# Side-chain substitutions in a nanobody against a YCII-related protein

Target, a YCII-related domain-containing protein from Acidobacteriaceae: MELMAHFFIKLIGPRPTFPFDMNESERALMTQHAQYFQERFNQRKVLIYGPVMDPQGPYGMGVLEVADDAEARGIMDADPSVVAGLNRYEMYPMKIGGAQASAV

Starting nanobody: QVQLVESGGGVVQPGRSLRLSCAASGSTLRLVFQGWYRQAPGKQRELVASIDIEVDITNYADSVKGRFTISRDNSKNTMYLQMNSLKPEDTAVYYCYAWFTMKISPNAAMFFFYWGQGTQVTVSS

Modelled complex:
């Protein structure tokens, strides 16, 4: 039996109108961020991710599958958008109750 | 290249109406979400209204609920913002924005976000 930990990630942009009003440098960082998350998804470290259209301000979400909270923090602390100070994140342990495949 | 072009701004008296338009062009990507944000002089930008293209669900900022209505004309690929009962505090540059998606594999997509140049709305006596 493999023991894995799961974490919910909320990725929070610099303002409520982000990402819809990105300037050029912000757009470049978000491109690097997207590539970074795609690679972790391909490595099976990210199970689900995508933008959430909260009317109080959009945010990114992710569910990580990792060995422990140190690995989760290591992944998020190395996100180019977090390193650059563009985005910040909140991280909460969670348990998976169920998961279904969905079309993208 | 994606272009979003706003129009319909102007100067009006309080209590009057304006209709803003946002025409999208230059994309073969799937459009999934559109909306408006605004910026008044010296103020932070705020989200005004949004529409989920795929399920036709709308949301509005509390300050404009009941007065503003977002809609789309699918045949013209154009989004509208009907602004009724305008108040001086509605004075701002209004920007439309759009969210596009593109599949990159059977189980992953990329997201692209754009905004227009803005159109000025001025409500004054």

The site comprises target Pro19, Phe20, Asp21, Arg27, Gln38, Phe41 and Asn42 in helices, Tyr49 and Pro51 in strands, and loop residues including Thr17, Met53, Pro55 and Val104. The nanobody meets it mainly through CDR3 and the framework. Numbering is sequential along each chain, not by an antibody scheme.

All structures and binding changes here are computed, not measured. Each trial modifies the best design so far, called the parent.

1. In the binder's CDR3, Tyr97 changes to Leu and Trp99 to Tyr. Predicted affinity decreases. Leu97 still lies against target Phe20, while the smaller ring at 99 keeps target Met53 but trades Pro51 for Phe20. Framework Tyr37 and Arg45 also lose contacts, so the cost may be spread out. The starting design remains the parent.

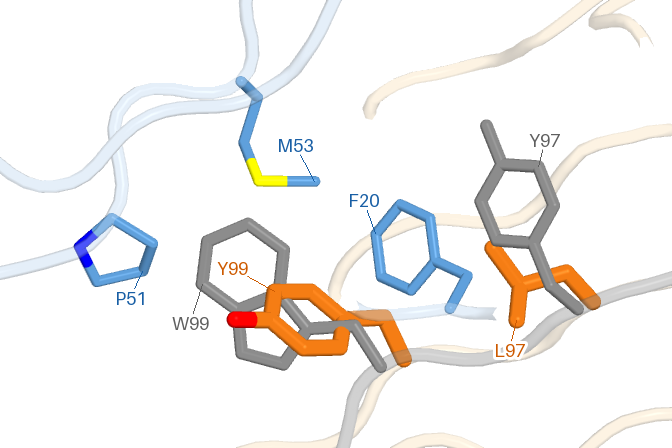
Tyr97 to Leu and Trp99 to Tyr near target Phe20, Pro51 and Met53, with old side chains gray, new ones orange and target residues blue. Throughout, dashed lines are the polar contacts of just the one model drawn; the text counts only contacts that most of the models share.

2. Lys103 to Asp and Phe113 to Leu, both in CDR3, give a large predicted loss. In the parent, Lys103 touches target Val104, and Phe113 rests among target Pro19, Phe20, Met22 and Pro51. The variant has no reliable modelled position on the target, so the charge reversal and the missing ring cannot be assessed separately. Both are discarded.

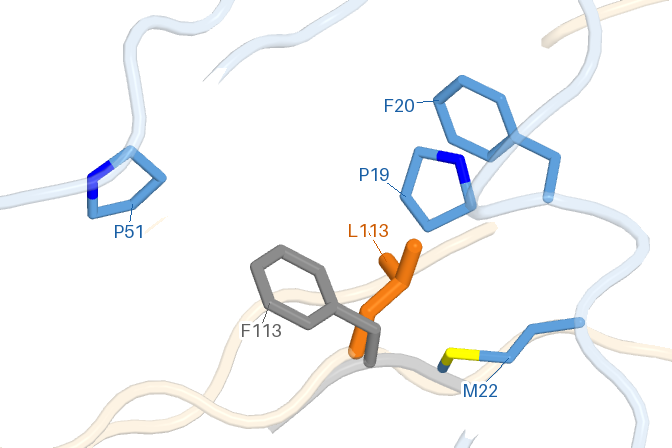
Phe113 to Leu, with target Pro19, Phe20, Met22 and Pro51.

3. Phe33 to Asp in CDR1 is paired with Asn107 to Thr in CDR3. Computed binding goes down sharply. The original residues contact target Met53 and Phe41, respectively, and the variant again cannot be placed with confidence. A carboxylate is a poor partner for methionine's nonpolar side chain, which may contribute. The parent stands.

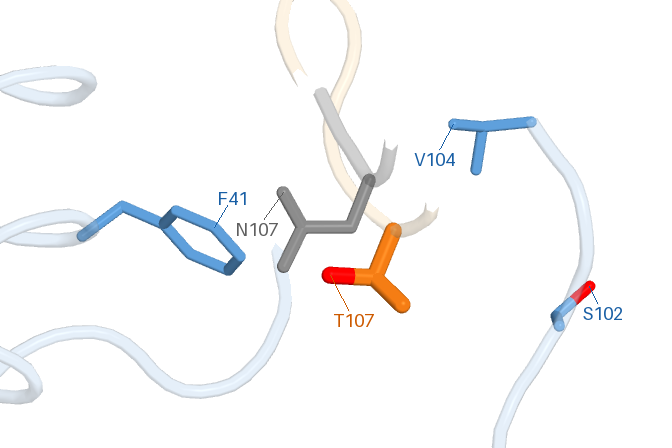
Asn107 to Thr, with target Phe41, Ser102 and Val104.

4. Val32 to Leu in CDR1 and Tyr114 to Phe in CDR3 have a positive predicted effect. Neither residue at 32 makes steady contact with the target, and 114, now without its hydroxyl, only grazes target Arg27. Binder Tyr97 gains contact with target Met53, but the contacts offer little explanation otherwise. This variant becomes the parent.

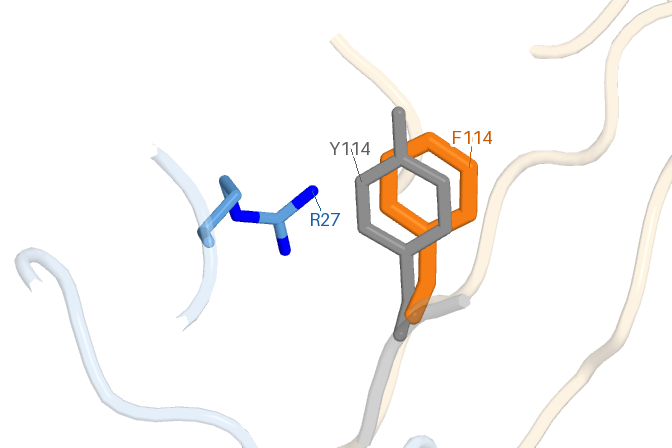
Tyr114 to Phe, with target Arg27.

5. CDR3 receives Lys103 to Arg, Asn107 to Arg and Ala109 to Tyr. Together they are expected to reduce affinity greatly. Arg107 retains target Phe41, but Arg103 loosens the contact with target Val104, and Tyr109 only brushes target Tyr49 and Val104, as alanine did. These small differences hardly explain so large a loss. None is kept.

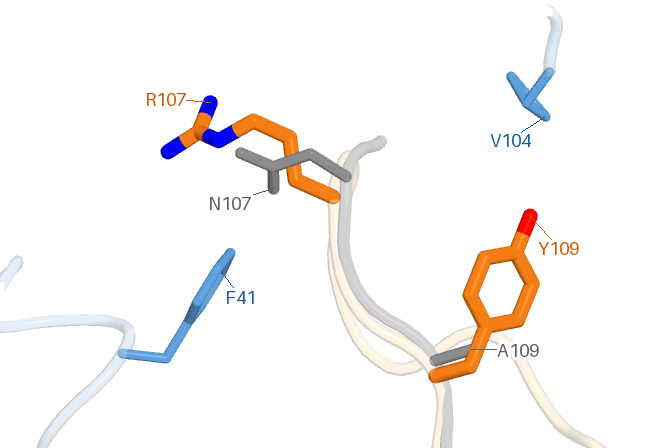
Asn107 to Arg and Ala109 to Tyr, with target Phe41 and Val104.

6. With Trp99 to Tyr and Phe114 to Tyr in CDR3, the predicted effect is negative. Tyr99 holds target Pro51 and Met53 but loses Phe20, and binder Tyr97 leaves target Met53. Tyrosine's hydroxyl may suit this nonpolar patch poorly, although the other substitution undoes part of trial 4 and could share the cost. The parent is retained.

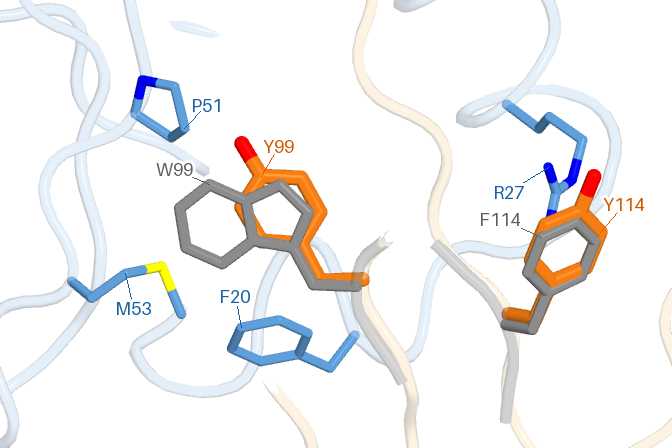
Trp99 to Tyr and Phe114 to Tyr, with target Phe20, Arg27, Pro51 and Met53.

7. Ile104 to Thr, Asn107 to Gly and Phe113 to Ala, all in CDR3, produce a large predicted loss. Thr104 forms a hydrogen bond to target Gln38, but Gly107 scarcely reaches target Phe41 and Ala113 loses target Met22. Framework contacts also disappear. One new hydrogen bond apparently cannot repay so much lost packing, and the set is dropped.

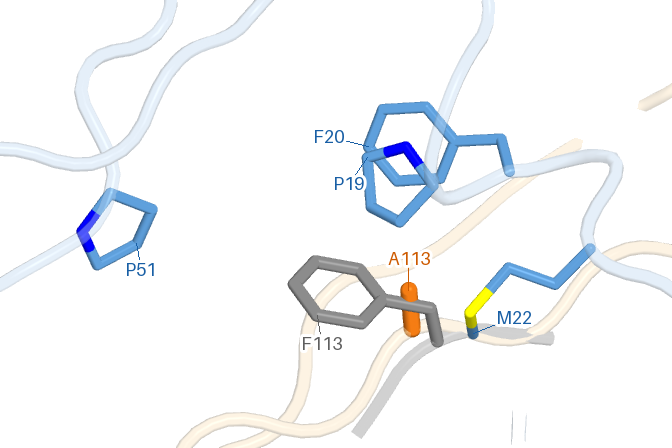
Phe113 to Ala, with target Pro19, Phe20, Met22 and Pro51.

8. Thr28 to Asn in CDR1 accompanies Trp99 to Met in CDR3. Predicted affinity increases. Position 28 has no lasting target contact in either form. Met99 keeps target Pro51 and Met53 while giving up Phe20. A flexible nonpolar chain may fit here more easily than a rigid ring, though the two substitutions are not tested apart. Both pass into the new parent.

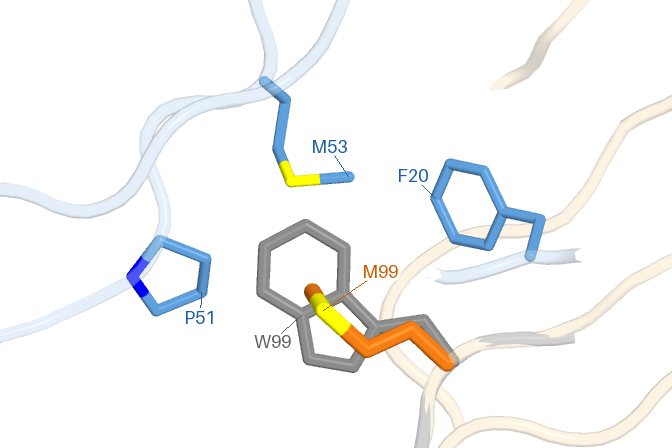
Trp99 to Met, with target Phe20, Pro51 and Met53.

9. Phe33 to Leu in CDR1, with Asn107 to Arg and Met110 to Glu in CDR3, leaves predicted affinity about the same. Leu33 keeps target Met53 and adds Phe20, Arg107 stays on target Phe41, and Glu110 grazes target Gln38. Meanwhile, binder Met99 loses target Pro51, and binder Ala109 loses a backbone hydrogen bond to target Tyr49. The changes may cancel, and the parent stays.

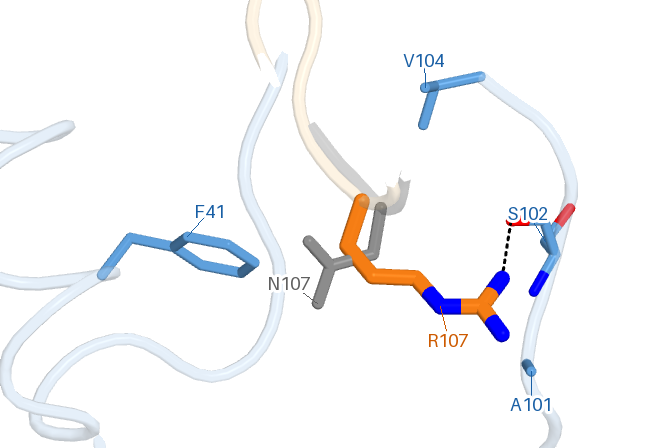
Asn107 to Arg, with target Phe41, Ala101, Ser102 and Val104.

10. Asn59 to Asp in CDR2 and Ile104 to Arg in CDR3 are expected to reduce affinity. Asp59 still meets target Pro55, which offers no partner for its charge. Arg104 makes only slight contact with target Gln38, where isoleucine packed. Either could account for the loss, and neither is carried forward.

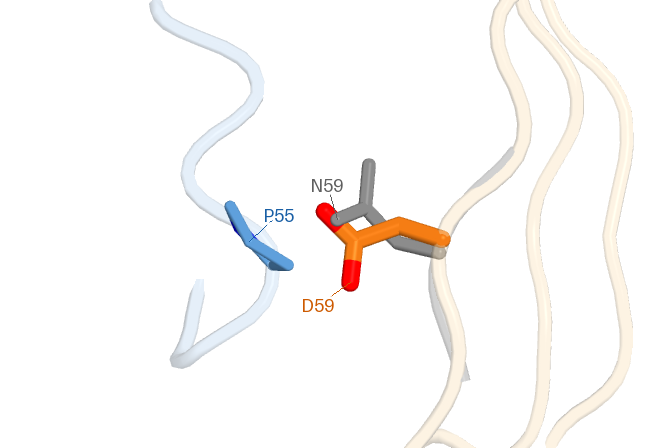
Asn59 to Asp, with target Pro55.

11. CDR3 takes Tyr97 to Val, Asn107 to Arg and Ala108 to Gln. Computed binding goes up. Val97 preserves contact with target Phe20, and both 107 and 108 remain against target Phe41. The amide of Gln108 can do what alanine's methyl cannot, and hydrogen bonds now form to target Asn42 and Tyr49. Binder Lys103 also bonds to the backbone of target Val104. These bonds plausibly help, although no substitution is isolated. All three enter the parent.

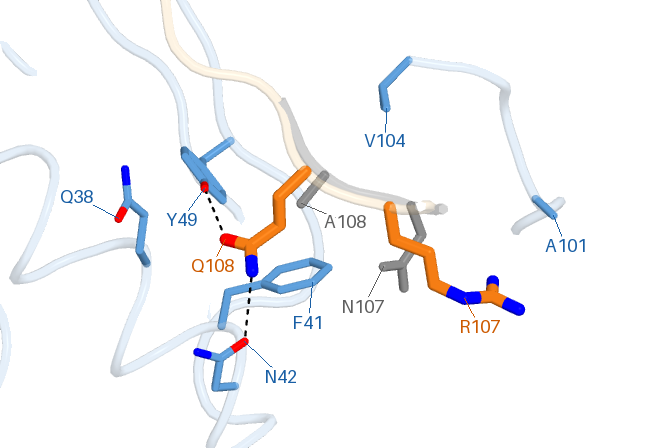
Asn107 to Arg and Ala108 to Gln, with target Gln38, Phe41, Asn42 and Tyr49.

12. Phe111 to Pro and Phe113 to Asp in CDR3 lower predicted affinity greatly. Both rings lay against target Pro51, and neither replacement does. Asp113 keeps the backbone hydrogen bond to target Arg27 but puts a charge beside nonpolar Pro19 and Phe20, probably at a cost. The salt bridge from binder Arg45 to target Asp21 also breaks. The variant is set aside.

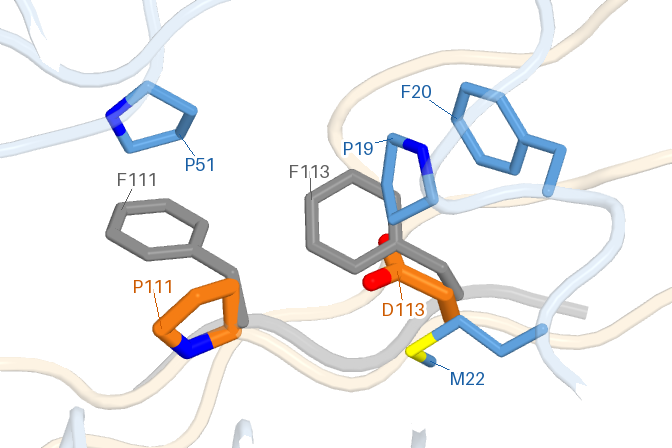
Phe111 to Pro and Phe113 to Asp, with target Pro19, Phe20, Met22 and Pro51.

13. The CDR3 substitutions are Arg107 to Pro, Phe111 to Tyr and Phe113 to Thr. The predicted effect is strongly negative. Pro107 leaves target Phe41, while Tyr111 stays on target Pro51. Thr113 loses Pro51 but adds a hydrogen bond to the backbone of target Pro19. The whole binder shifts, making individual causes hard to separate. The parent is unchanged.

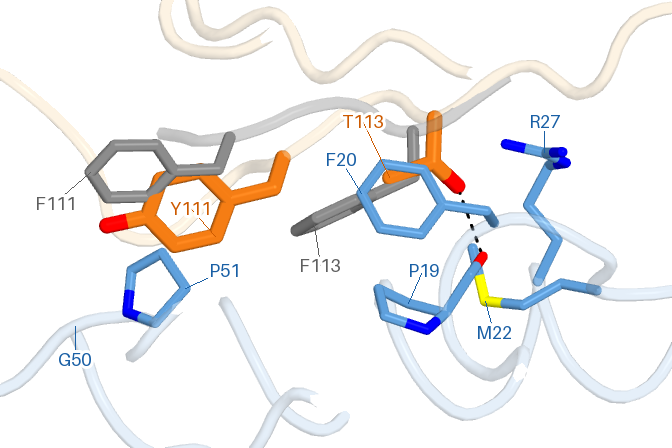
Phe111 to Tyr and Phe113 to Thr, with target Pro19, Phe20, Arg27 and Pro51.

14. Ala98 to Ile and Arg107 to Phe in CDR3 bring a predicted loss. Position 98 remains at the fringe of target Phe20, and Phe107 lies against target Phe41 as arginine did. The contacts do not explain the result, but pairing two aromatic rings evidently does not guarantee a gain. Neither substitution is kept.

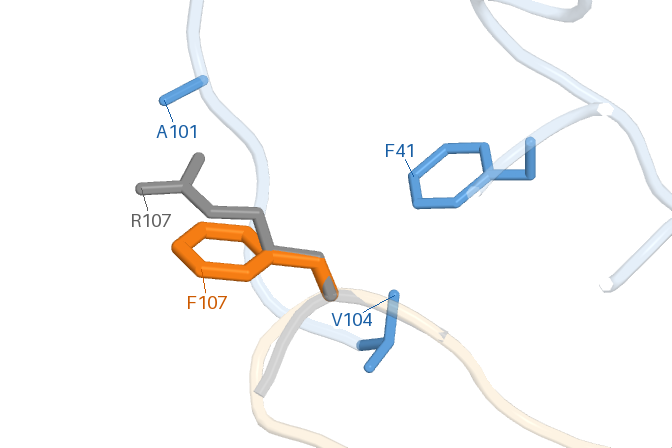
Arg107 to Phe, with target Phe41, Ala101 and Val104.

15. Arg107 to Tyr and Phe114 to Leu in CDR3 leave computed binding essentially level. Tyr107 exchanges target Phe41 for Ser102, and binder Pro106 gains a backbone hydrogen bond with target Val104, which may compensate. Position 114 only skims target Phe20 in either form. The parent is retained.

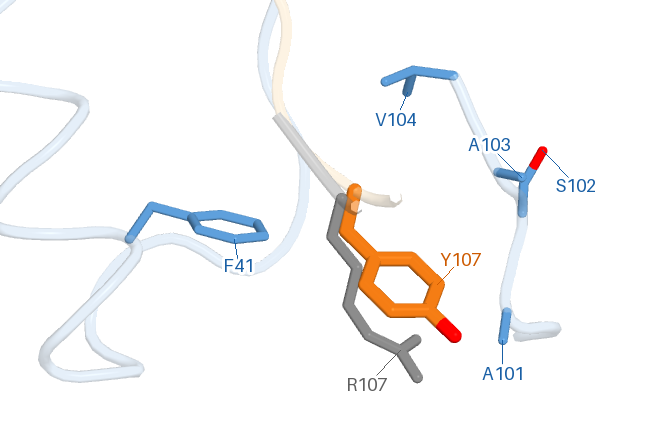
Arg107 to Tyr, with target Phe41, Ser102 and Val104.

16. Phe33 to Leu in CDR1 joins Met99 to Trp and Phe113 to Leu in CDR3. Predicted affinity decreases steeply. Trp99 spreads beyond target Met53 to Pro19, Phe20, Pro51 and Pro58. However, Leu33 loses target Met53, Leu113 loses target Pro51, and binder Arg45 loses its salt bridge. Broader contact at one position does not ensure a better interface, and the set is discarded.

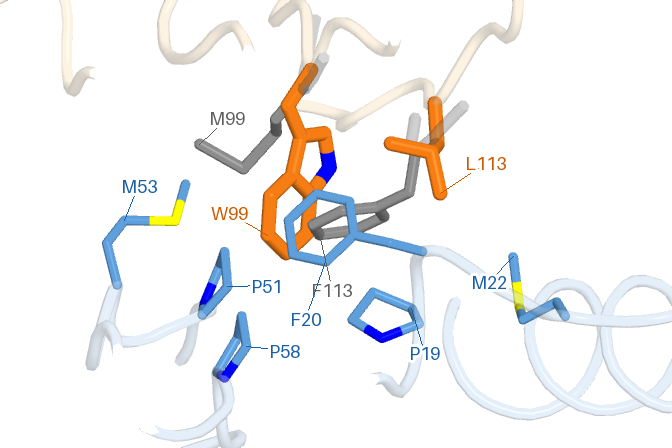
Met99 to Trp and Phe113 to Leu, with target Pro19, Phe20, Pro51 and Met53.

17. Asn59 to Trp in CDR2 and Ala109 to Phe in CDR3 make little difference to predicted affinity. The larger side chains keep the same partners, target Pro55 and Val104, respectively. Binder Phe113 gains target Met22, while binder Lys103 loses its hold on target Val104. There seems to be room for bulk but no net benefit, so the parent stays.

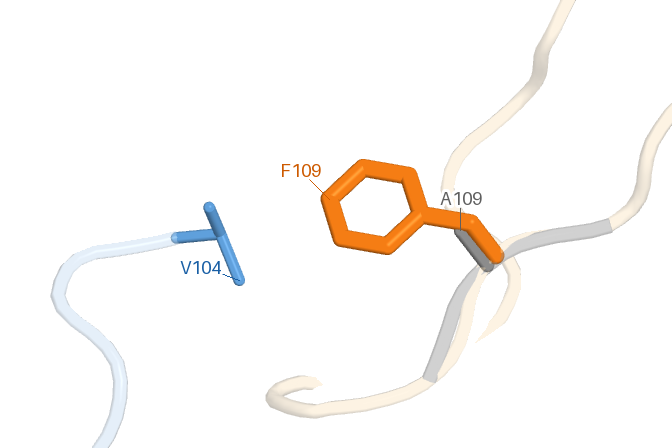
Ala109 to Phe, with target Val104.

18. Ala98 to Pro, Arg107 to Gly and Phe113 to Met in CDR3 send computed binding far down. Pro98 has no steady target contact, Gly107 only brushes target Phe41 and Val104, and Met113 falls short of target Pro51. Binder Arg45 again loses its salt bridge. Proline and glycine may also disturb the loop's shape. None is adopted.

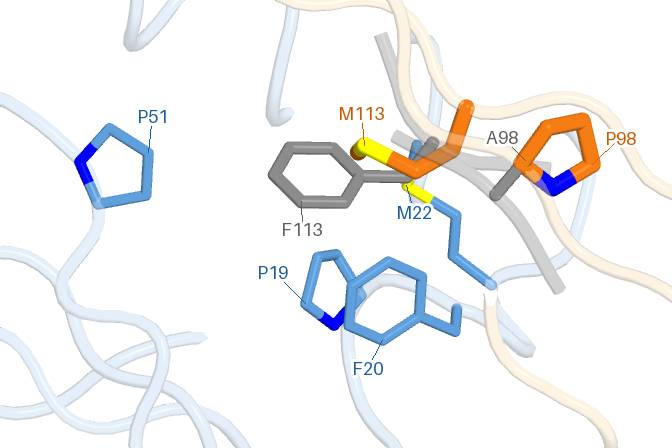
Ala98 to Pro and Phe113 to Met, with target Pro19, Phe20, Met22 and Pro51.

19. Phe111 to Met and Phe113 to Ile in CDR3 have a negative predicted effect. Met111 keeps target Pro51, whereas Ile113 keeps target Pro19 and Phe20 but loses Pro51. Binder Arg45 and Lys103 lose their salt bridge and hydrogen bond, respectively. Both replacements are nonpolar, which suggests that shape matters as well as hydrophobicity. The parent stands.

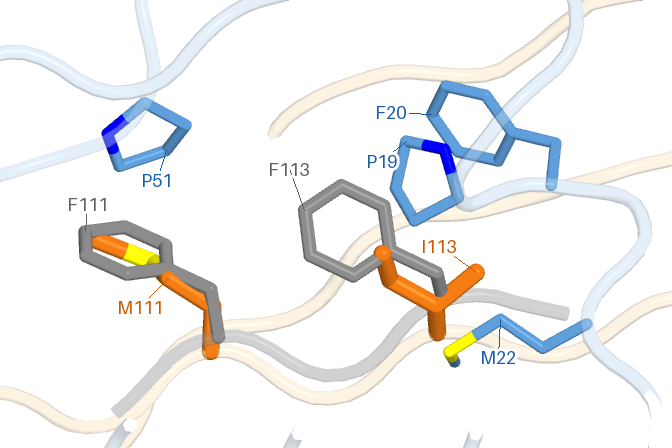
Phe111 to Met and Phe113 to Ile, with target Pro19, Phe20, Met22 and Pro51.

The best design comes from trial 11. It carries Thr28 to Asn, Val32 to Leu, Tyr97 to Val, Trp99 to Met, Asn107 to Arg, Ala108 to Gln and Tyr114 to Phe. Its interface is modelled with confidence, and its predicted binding is far better than that of the starting design.

Final nanobody: QVQLVESGGGVVQPGRSLRLSCAASGSNLRLLFQGWYRQAPGKQRELVASIDIEVDITNYADSVKGRFTISRDNSKNTMYLQMNSLKPEDTAVYYCVAMFTMKISPRQAMFFFFWGQGTQVTVSS

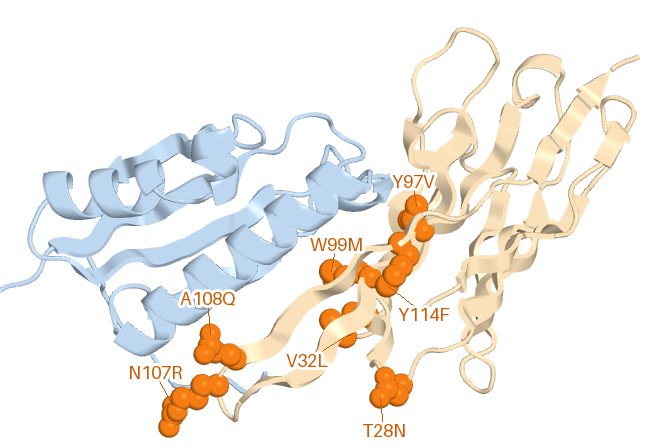
The final complex, with the target pale blue, the binder pale orange and side chains that differ from the start as orange spheres.

The predictions favor nonpolar coverage of target Pro19, Phe20, Pro51 and Met53, supplied by binder Phe33, Val97, Met99, Phe111 and Phe113. The case for Phe113 is the most consistent: every variant replacing it fares worse, although each carries other substitutions. Bigger is not always better, since valine at 97 and methionine at 99 appear in improved designs.

Around this patch, the favored design places binder Arg107 and Gln108 against target Phe41, with Gln108 hydrogen bonding to target Asn42 and Tyr49. Binder Lys103 bonds to the backbone of target Val104, binder Ile104 packs against target Gln38, and framework Arg45 pairs with target Asp21.

The predictions discourage aspartate facing nonpolar target residues, tyrosine at binder position 99, and proline or glycine at the CDR3 positions tried. Because these substitutions all occur in combinations, they are patterns to heed rather than proven individual effects.